Substitutions in a minibinder against an abasic site processing protein

A loop tryptophan, with a phenylalanine and several basic side chains nearby, marked the binding site on the target, an abasic site processing protein from Betaproteobacteria. The binder was a 76-residue helical minibinder. All structures and changes in binding described here were computed, not measured.

Target sequence: MCGRYDLSESPAAIRAHFNVPSVAPFSPSHDVRPTEHAPIIRINPLSMKRESTVARWGLVPSWAKDLKFGARCINARIETLASVAAYRAAYRNRRCLVPASAFFEWSGPSGRRTKWRIRPWDQPLFGLAGLWERWIDPHSGQPVETYAIVTTPANGTLADLHDRMPVIVTPGRYEDWLDPSCMQVNFFVPVDEAGLKIELG

Starting binder sequence: KKIDLDLKDVGDNYLDYFPSKENLLEFYEIIYDYLKENPEQYKSHLESIEKNDELTDGEKEFLKKLFDVAYKKIQQ

The two are predicted to dock like this:
Amino acid sequence: MCGRYDLSESPAAIRAHFNVPSVAPFSPSHDVRPTEHAPIIRINPLSMKRESTVARWGLVPSWAKDLKFGARCINARIETLASVAAYRAAYRNRRCLVPASAFFEWSGPSGRRTKWRIRPWDQPLFGLAGLWERWIDPHSGQPVETYAIVTTPANGTLADLHDRMPVIVTPGRYEDWLDPSCMQVNFFVPVDEAGLKIELG
Amino acid sequence: KKIDLDLKDVGDNYLDYFPSKENLLEFYEIIYDYLKENPEQYKSHLESIEKNDELTDGEKEFLKKLFDVAYKKIQQ
């Protein structure tokens, strides 16, 4: 499970890299965790323009009656996201990018795990594939926007550390990933292992 | 703490919704863990699933079946 990432780049860096008009203030974090709020990049469903917004990590499906359901929906596996009822509609209609400076994985036996910080070479900021939902809390009537990170089987050297990795979207693919009319099946070409920096973290 | 799911309780058509038994079990565990902590929310989920505009009729039936199987196991 991919459950921690680093977003230490500034709002200005996010705005420039993802070509969005503004980024709401947030506290940069070396350790974004499930249930925390973080920036995502999406096509605004009303304006049809790319925007940055803040959403909660842990996707709450539209049919769920409780925010707590989302605490377990932090990753969407590429193998199932087109068919599973929690993710299928979001995959069709509500894709996003999750800005990240690195992601973390742990390897080794319980009680002696090693933390690894992983990122593309020469990219201080990159986008993870994500899905988002707008859920109306039946208790309060208030909208809550939530997201999950898309994952794929790890390959290359990373497979020796962990069996899953987040899907990294290359910048040339951002527009297609965000476009709900783009139904291509091969968005998720695994990053070549020579293209990832893996360091103690 | 692997949660057991008998495939005959969900039917042979699970491959219409999940690419493998393993993927089905992973999703079922999310439902089971949630309902174990929140069993009073079982019926409201069935109602919400039935009213959902983005689910197909088959998805509604299968998802409600997963909730039903999980709930029955919790009530043992």
């Amino acid at each position: 499970m991919c459950g921690r990432y680093d977003l230490s780049e500034s709002p200005a860096a996010i705005r420039a890299h993802f070509n969005v008009p503004s980024v709401a203030p947030f506290s940069p974090s070396h350790d974004v965790r499930p249930t925390e709020h973080a920036p995502i990049i999406r096509i605004n469903p009303l304006s049809m323009k790319r925007e940055s917004t803040v959403a909660r990590w842990g996707l709450v499906p539209s049919w769920a009656k409780d925010l707590k359901f989302g605490a377990r929906c932090i990753n969407a596996r590429i193998e199932t996201l087109a068919s599973v009822a929690a993710y299928r509609a979001a995959y069709r209609n509500r894709r996003c990018l999750v800005p990240a400076s690195a992601f973390f994985e742990w390897s080794g036996p319980s009680g002696r795990r090693t933390k690894w910080r992983i990122r593309p070479w020469d990219q201080p900021l990159f986008g993870l594939a994500g899905l988002w939902e707008r859920w109306i809390d039946p208790h309060s009537g208030q909208p809550v926007e939530t997201y999950a990170i898309v994952t794929t089987p790890a390959n290359g050297t990373l497979a020796d550390l962990h069996d899953r990795m987040p899907v990294i979207v290359t910048p040339g693919r951002y527009e297609d990933w965000l476009d709900p009319s783009c139904m291509q099946v091969n968005f998720f070409v695994p990053v070549d292992e020579a293209g990832l920096k893996i360091e103690l973290g | 703490k692997k949660i057991d799911l008998d495939l005959k309780d969900v039917g042979d058509n699970y491959l219409d919704y999940f690419p493998s038994k393993e993927n089905l079990l992973e999703f079922y565990e999310i439902i089971y863990d949630y309902l174990k902590e929140n069993p009073e929310q079982y019926k409201s989920h069935l109602e919400s699933i039935e009213k959902n505009d983005e689910l197909t009729d088959g998805e509604k039936e299968f998802l409600k079946k997963l909730f039903d199987v999980a709930y029955k196991k919790i009530q043992q």

Each candidate was made from, and compared with, the incumbent, the best design up to that point. Substitutions were always in the binder, and the residues they are said to contact belong to the target.

Candidate 1 changed Glu26 to Met, Phe27 to Leu and Asn52 to Arg. In helix 1, Glu26 had formed a salt bridge with target Arg77, and Phe27 had rested against Trp63, Val84 and Ala86. Loop residue Asn52 had hydrogen-bonded to Ser62. The predicted binding outlook was strongly negative. No reliable pose emerged, and the three substitutions could not be judged separately.

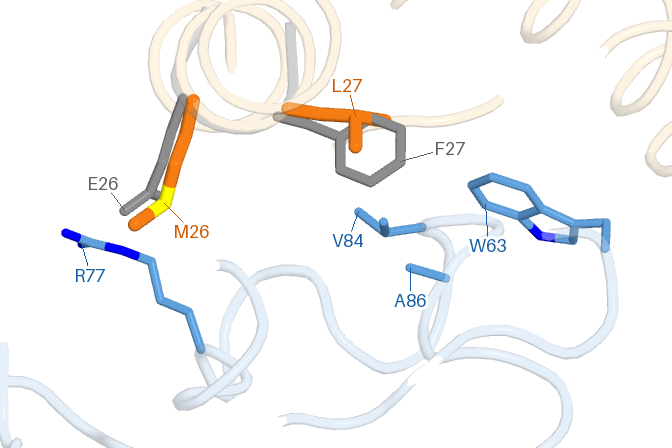
Glu26 to Met and Phe27 to Leu are laid onto the earlier pose near target Trp63, Arg77 and Val84, with old side chains gray, new ones orange and target residues blue. Only one of the repeated predictions is pictured each time, with dashes for its possible hydrogen bonds; some don't hold up in repeat predictions, and the text doesn't count them.

Candidate 2 changed two loop residues, Pro19 to His and Asn38 to Asp. Pro19 had touched target Thr80, while Asn38 had grazed Asp66 and Lys68. The mutant was expected to bind less avidly than the incumbent. Its placement was uncertain, but a more flexible loop or a new acid near Asp66 may have been responsible.

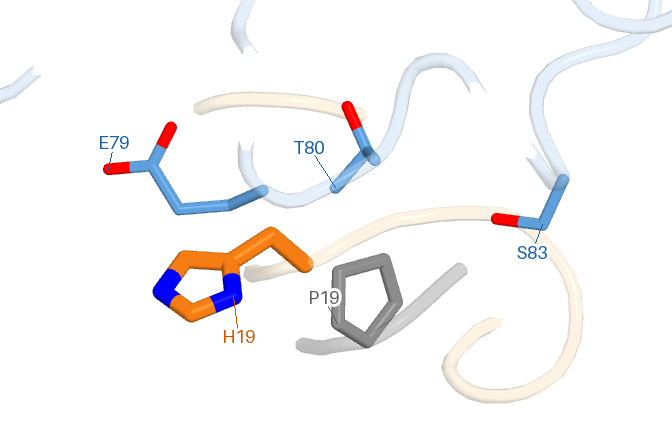
Pro19 to His is shown with target Glu79, Thr80 and Ser83.

Candidate 3 changed Phe67 to Leu in helix 3, where the ring had met target Trp63 and Phe69. According to the structural model, this greatly decreased binding. No dependable pose was found. The smaller leucine probably could not fill the space beside the target's aromatic rings.

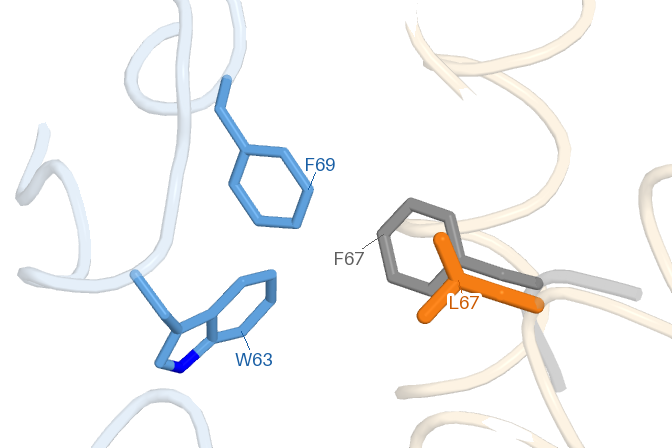
Phe67 to Leu is shown with target Trp63 and Phe69.

Candidate 4 changed Tyr34 to Trp, His45 to Tyr and Leu63 to Ala, one in each helix. Tyr34 had hydrogen-bonded to target Asp66. His45 had lain along Trp63, Ala64 and Lys65, bonding to the Lys65 backbone, and binder Leu63 had touched target Trp63. With the incumbent as the baseline, predicted affinity fell sharply. The pose was unresolved, though larger rings may have disrupted closely fitted hydrogen bonds.

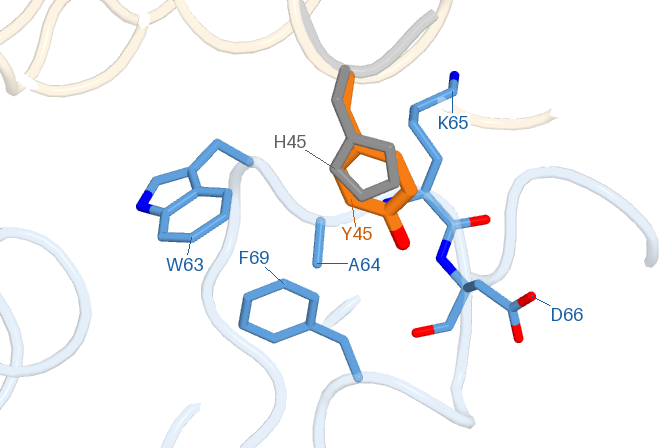
His45 to Tyr is laid onto the earlier pose near target Trp63, Ala64 and Lys65.

Candidate 5 changed Pro19 to Val and Leu63 to Phe, which had contacted target Thr80 and Trp63 respectively. The target was predicted to find this binder a much looser partner. Without a trustworthy pose, loss of proline's rigidity could not be distinguished from crowding at the tryptophan.

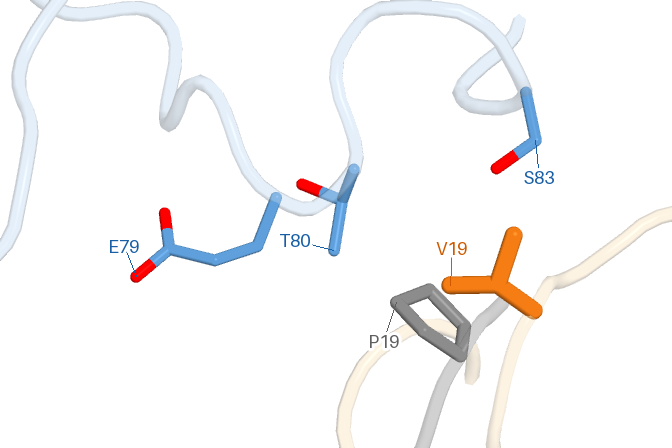
Pro19 to Val is shown with target Glu79, Thr80 and Ser83.

Candidate 6 changed Ile30 to Ala in helix 1 and Ser44 to Asp in helix 2. Ile30 had leaned on target Phe69 and Arg72, and Ser44 on Lys65. The computed outlook was strongly negative. The binder could not be placed reliably. Lost hydrophobic cover for Phe69 was one plausible cause.

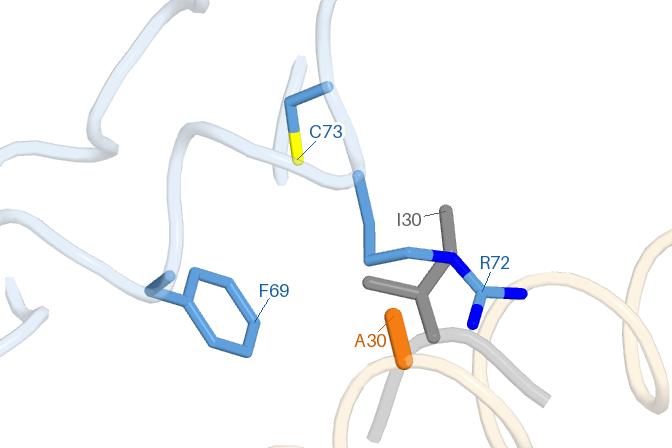
Ile30 to Ala is shown with target Phe69, Arg72 and Cys73.

Candidate 7 changed only Tyr34 to Asp. Besides bonding to target Asp66, the tyrosine had lain against Lys68 and Phe69. The mutant was expected to bind far less avidly. It had no convincing pose, probably because it gave up the ring and brought a negative charge toward Asp66.

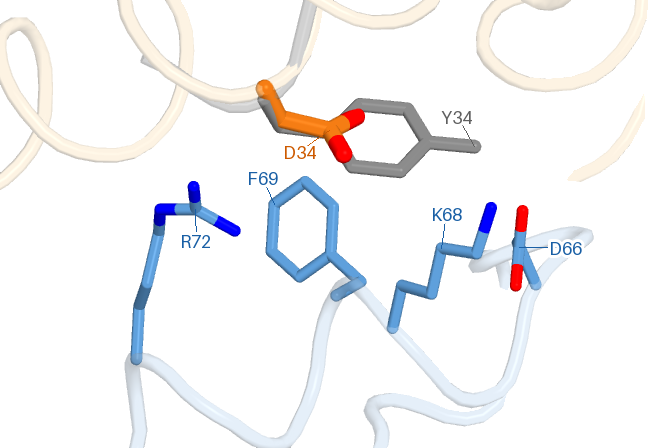
Tyr34 to Asp is laid onto the earlier pose near target Asp66, Lys68 and Phe69.

Candidate 8 changed Phe18 to Tyr and Phe27 to Asn. Loop residue Phe18 had touched target Val84, and Phe27 had contacted Trp63, Val84 and Ala86. In the structural model the pair increased binding, and it became the incumbent. Tyr18 only brushed Ser83, while Asn27 kept the Val84 contact and hydrogen-bonded to the backbone of Ser83 and Ala85. Binder Glu26 traded its Arg77 salt bridge for a hydrogen bond to Thr80, and binder Asn38 gained one to Lys68. An amide may suit this target loop by satisfying its exposed backbone, although neither substitution was tested alone.

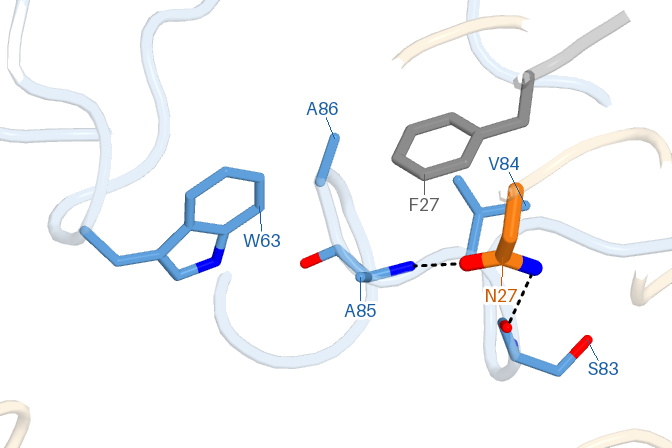
Phe27 to Asn is shown with target Trp63, Ser83, Val84 and Ala85.

Candidate 9 changed Asn38 to Tyr and Glu59 to His. Asn38 had bonded to target Lys68, and Glu59, in helix 3, had formed salt bridges with Arg88 and Arg92. Predicted affinity stayed near the incumbent's baseline, and neither substitution was kept. Tyr38 lay against Lys68 and His59 against Arg88, so ring packing may have offset the lost polar contacts.

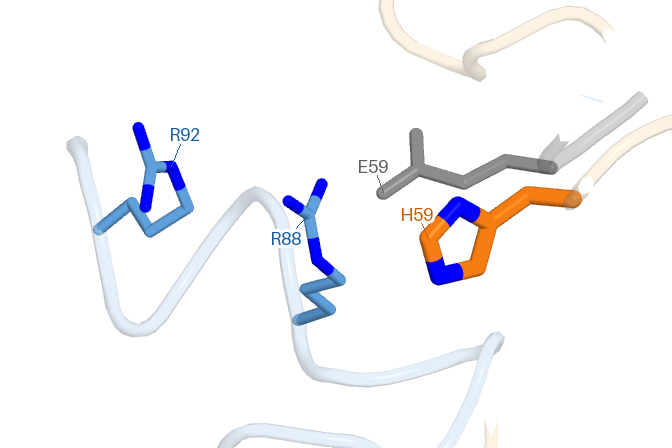
Glu59 to His is shown with target Arg88 and Arg92.

Candidate 10 changed Glu26 to Ala and Gln41 to Tyr. Glu26 had bonded to target Thr80 and touched Val84, while loop residue Gln41 had skimmed Lys65 and Asp66. The modelled binder was a much looser partner. Ala26 touched Thr80 without bonding, Tyr41 met Asp66, and binder Asn23 gained a hydrogen bond to Ser83. Losing glutamate's reach may have outweighed these gains, though the tyrosine could also have hurt.

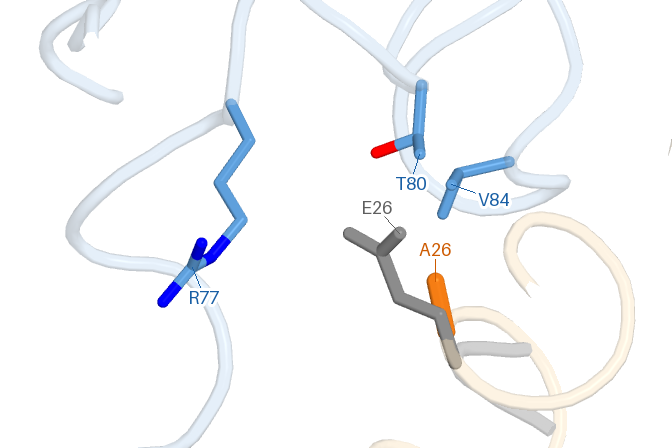
Glu26 to Ala is shown with target Arg77, Thr80 and Val84.

Candidate 11 changed Asn38 to Ala and Glu59 to Arg, the former a partner of target Lys68 and the latter of Arg88 and Arg92. The predicted outlook was strongly negative. No pose was secure, but repulsion from the target's arginines was a reasonable suspect.

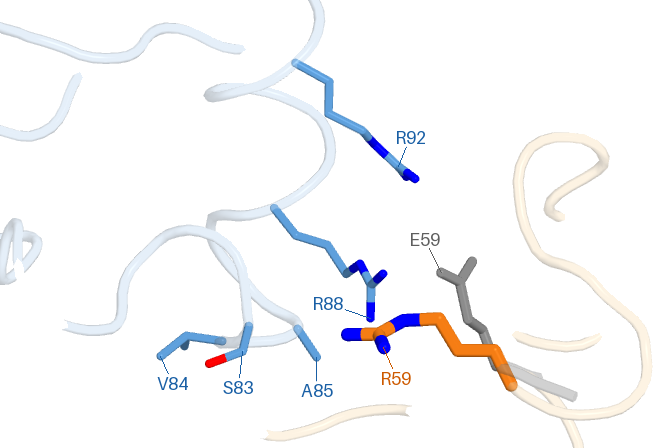
Glu59 to Arg is laid onto the earlier pose near target Arg88 and Arg92.

Candidate 12 changed Pro19 to Asp, Ile30 to Ala and Asn52 to Ser. These had contacted target Ser83, Phe69 and Ser62 respectively. The mutant was expected to bind far less avidly than the incumbent. Its position was undetermined. Alanine at position 30 again accompanied a large loss, though again with other substitutions present.

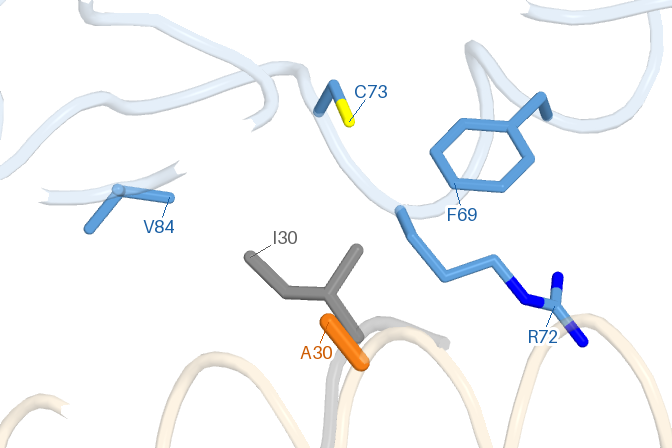
Ile30 to Ala is laid onto the earlier pose near target Phe69 and Arg72.

Candidate 13 changed Ser48 to Gly in helix 2. The serine had bonded to the backbone of target Trp63 and touched Lys65. According to the model, binding increased, and Gly48 was carried forward. Glycine made only glancing contact with those residues. Elsewhere, binder Asn23 gained a bond to Ser83 and binder Glu59 lost its Arg92 salt bridge. The contacts did not clearly explain the gain.

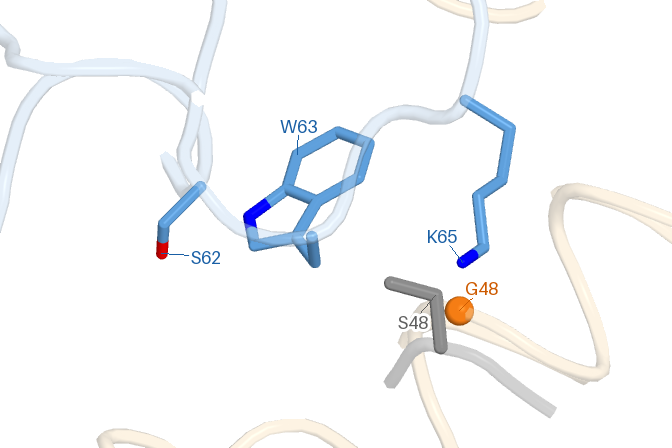
Ser48 to Gly is shown with target Ser62, Trp63 and Lys65.

Candidate 14 changed Tyr17 to Phe and Asn38 to Asp. Both loop residues had been peripheral, Tyr17 near target Ser83 and Asn38 now only grazing Asp66 and Lys68. Against the incumbent, computed affinity dropped steeply. Phe17 made no lasting contact, and Asp38 sat close to Asp66. Repulsion between the acids would fit both this result and candidate 2.

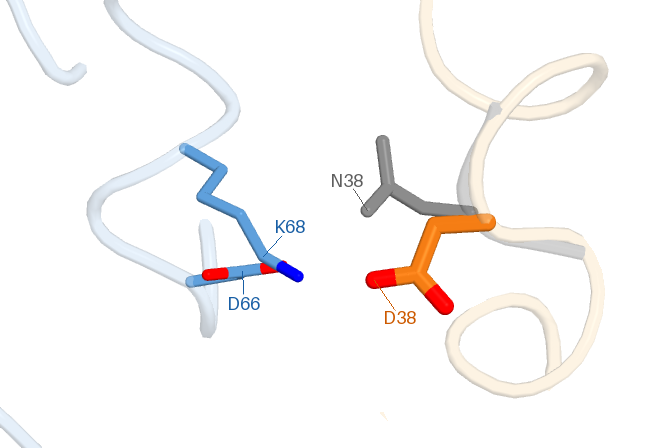
Asn38 to Asp is shown with target Asp66 and Lys68.

Candidate 15 changed Tyr17 to Gly, Tyr34 to Ala and Glu59 to Arg. Tyr17 had brushed target Ser83, Tyr34 had engaged Asp66, Lys68 and Phe69, and Glu59 had paired with Arg88. The target was expected to find this a far looser partner. No credible pose resulted. Removing the ring at 34 and reversing the charge at 59 both echoed earlier losses.

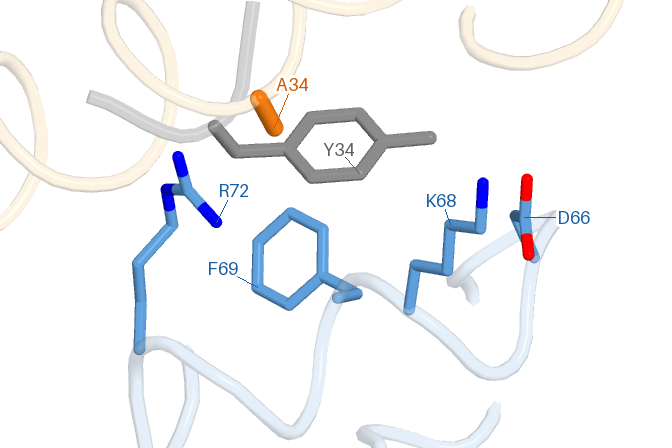
Tyr34 to Ala is shown with target Asp66, Lys68 and Phe69.

Candidate 16 changed Ile3 to Val and Asn23 to Ser. Ile3, near the amino terminus, had no consistent contact, while Asn23 in helix 1 had touched target Thr80 and bonded to Ser83. The predicted outlook was positive, and both substitutions joined the incumbent. Val3 stayed out of the interface, and Ser23 kept the Ser83 bond without touching Thr80. A shorter side chain may have made that bond more comfortably, but no new contact accounted for the gain.

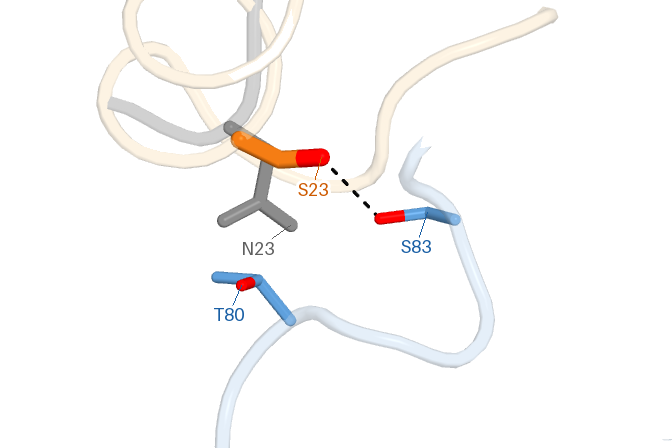
Asn23 to Ser is shown with target Thr80 and Ser83.

Candidate 17 changed Glu37 to Gln at the end of helix 1, where the acid had scarcely reached target Arg72. The mutant was expected to bind much as the incumbent did, and was not kept. Gln37 had no stable contact, and binder His45 lost its contact with Phe69. The charge at this edge apparently mattered little.

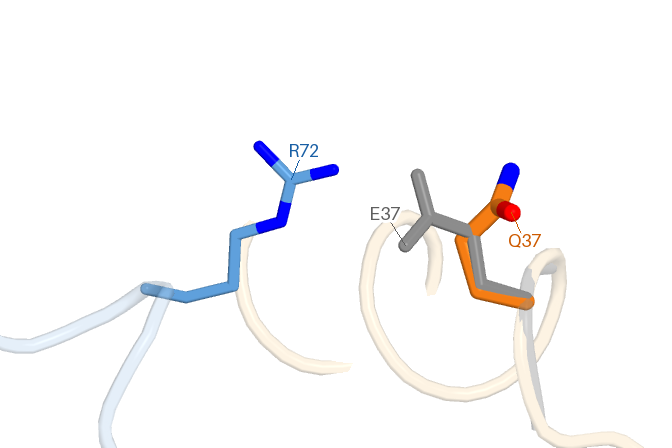
Glu37 to Gln is shown with target Arg72.

Candidate 18 changed Asp33 to Asn, Asn52 to Ser and Leu55 to Phe. Asp33 in helix 1 had touched target Arg72 and made a backbone hydrogen bond to it. In the loop after helix 2, Asn52 had bonded to Ser62, and both it and Leu55 had touched Trp63. In the model, binding increased, and all three were kept. Asn33 still touched Arg72 and Ser52 grazed Trp63, both without their former bonds, while Phe55 spanned Trp63, Ala85 and Arg88. Binder Glu54 exchanged an Arg94 salt bridge for a backbone bond to Arg88, and binder Leu63 left the tryptophan. The ring's broader packing was a plausible cause, but was not isolated.

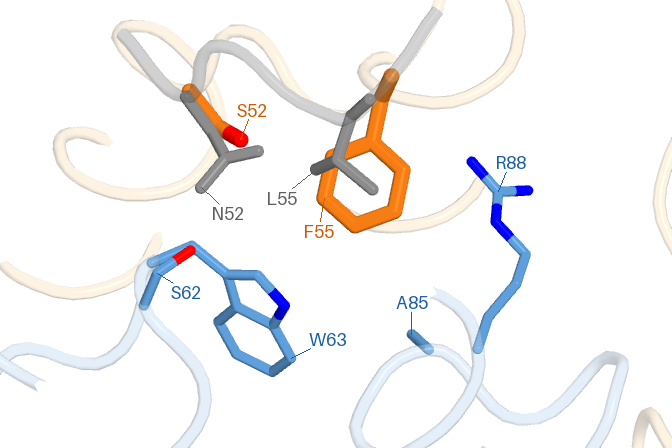
Leu55 to Phe and Asn52 to Ser are shown with target Ser62, Trp63, Ala85 and Arg88.

Candidate 18 was the best design overall, with a confidently modelled interface and far better predicted binding than the start. It carried Ile3 to Val, Phe18 to Tyr, Asn23 to Ser, Phe27 to Asn, Asp33 to Asn, Ser48 to Gly, Asn52 to Ser and Leu55 to Phe.

Final binder sequence: KKVDLDLKDVGDNYLDYYPSKESLLENYEIIYNYLKENPEQYKSHLEGIEKSDEFTDGEKEFLKKLFDVAYKKIQQ

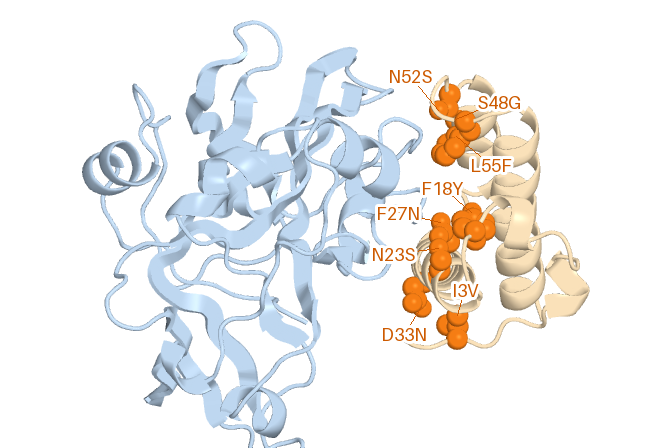
The final complex is shown with the target pale blue, the binder pale orange and side chains that differ from the start as orange spheres.

The predictions favored a binder that covered target Trp63 and Phe69 with hydrophobic and aromatic side chains, here Ile30, Tyr34, His45, Ile49, Phe55 and Phe67, with Tyr34 and His45 also supplying hydrogen bonds. Single substitutions supported Tyr34 and Phe67 most directly. Along the target loop from Thr80 to Ala85, the predictions favored polar partners, namely binder Ser23, Glu26 and Asn27, and at binder position 48 they preferred glycine to serine. They disfavored leucine at 67 and aspartate at 34. On the weaker evidence of combined substitutions, they also argued against replacing Pro19, trimming 26 or 30 to alanine, placing an acid at 38 beside target Asp66, or placing arginine at 59 opposite target Arg88.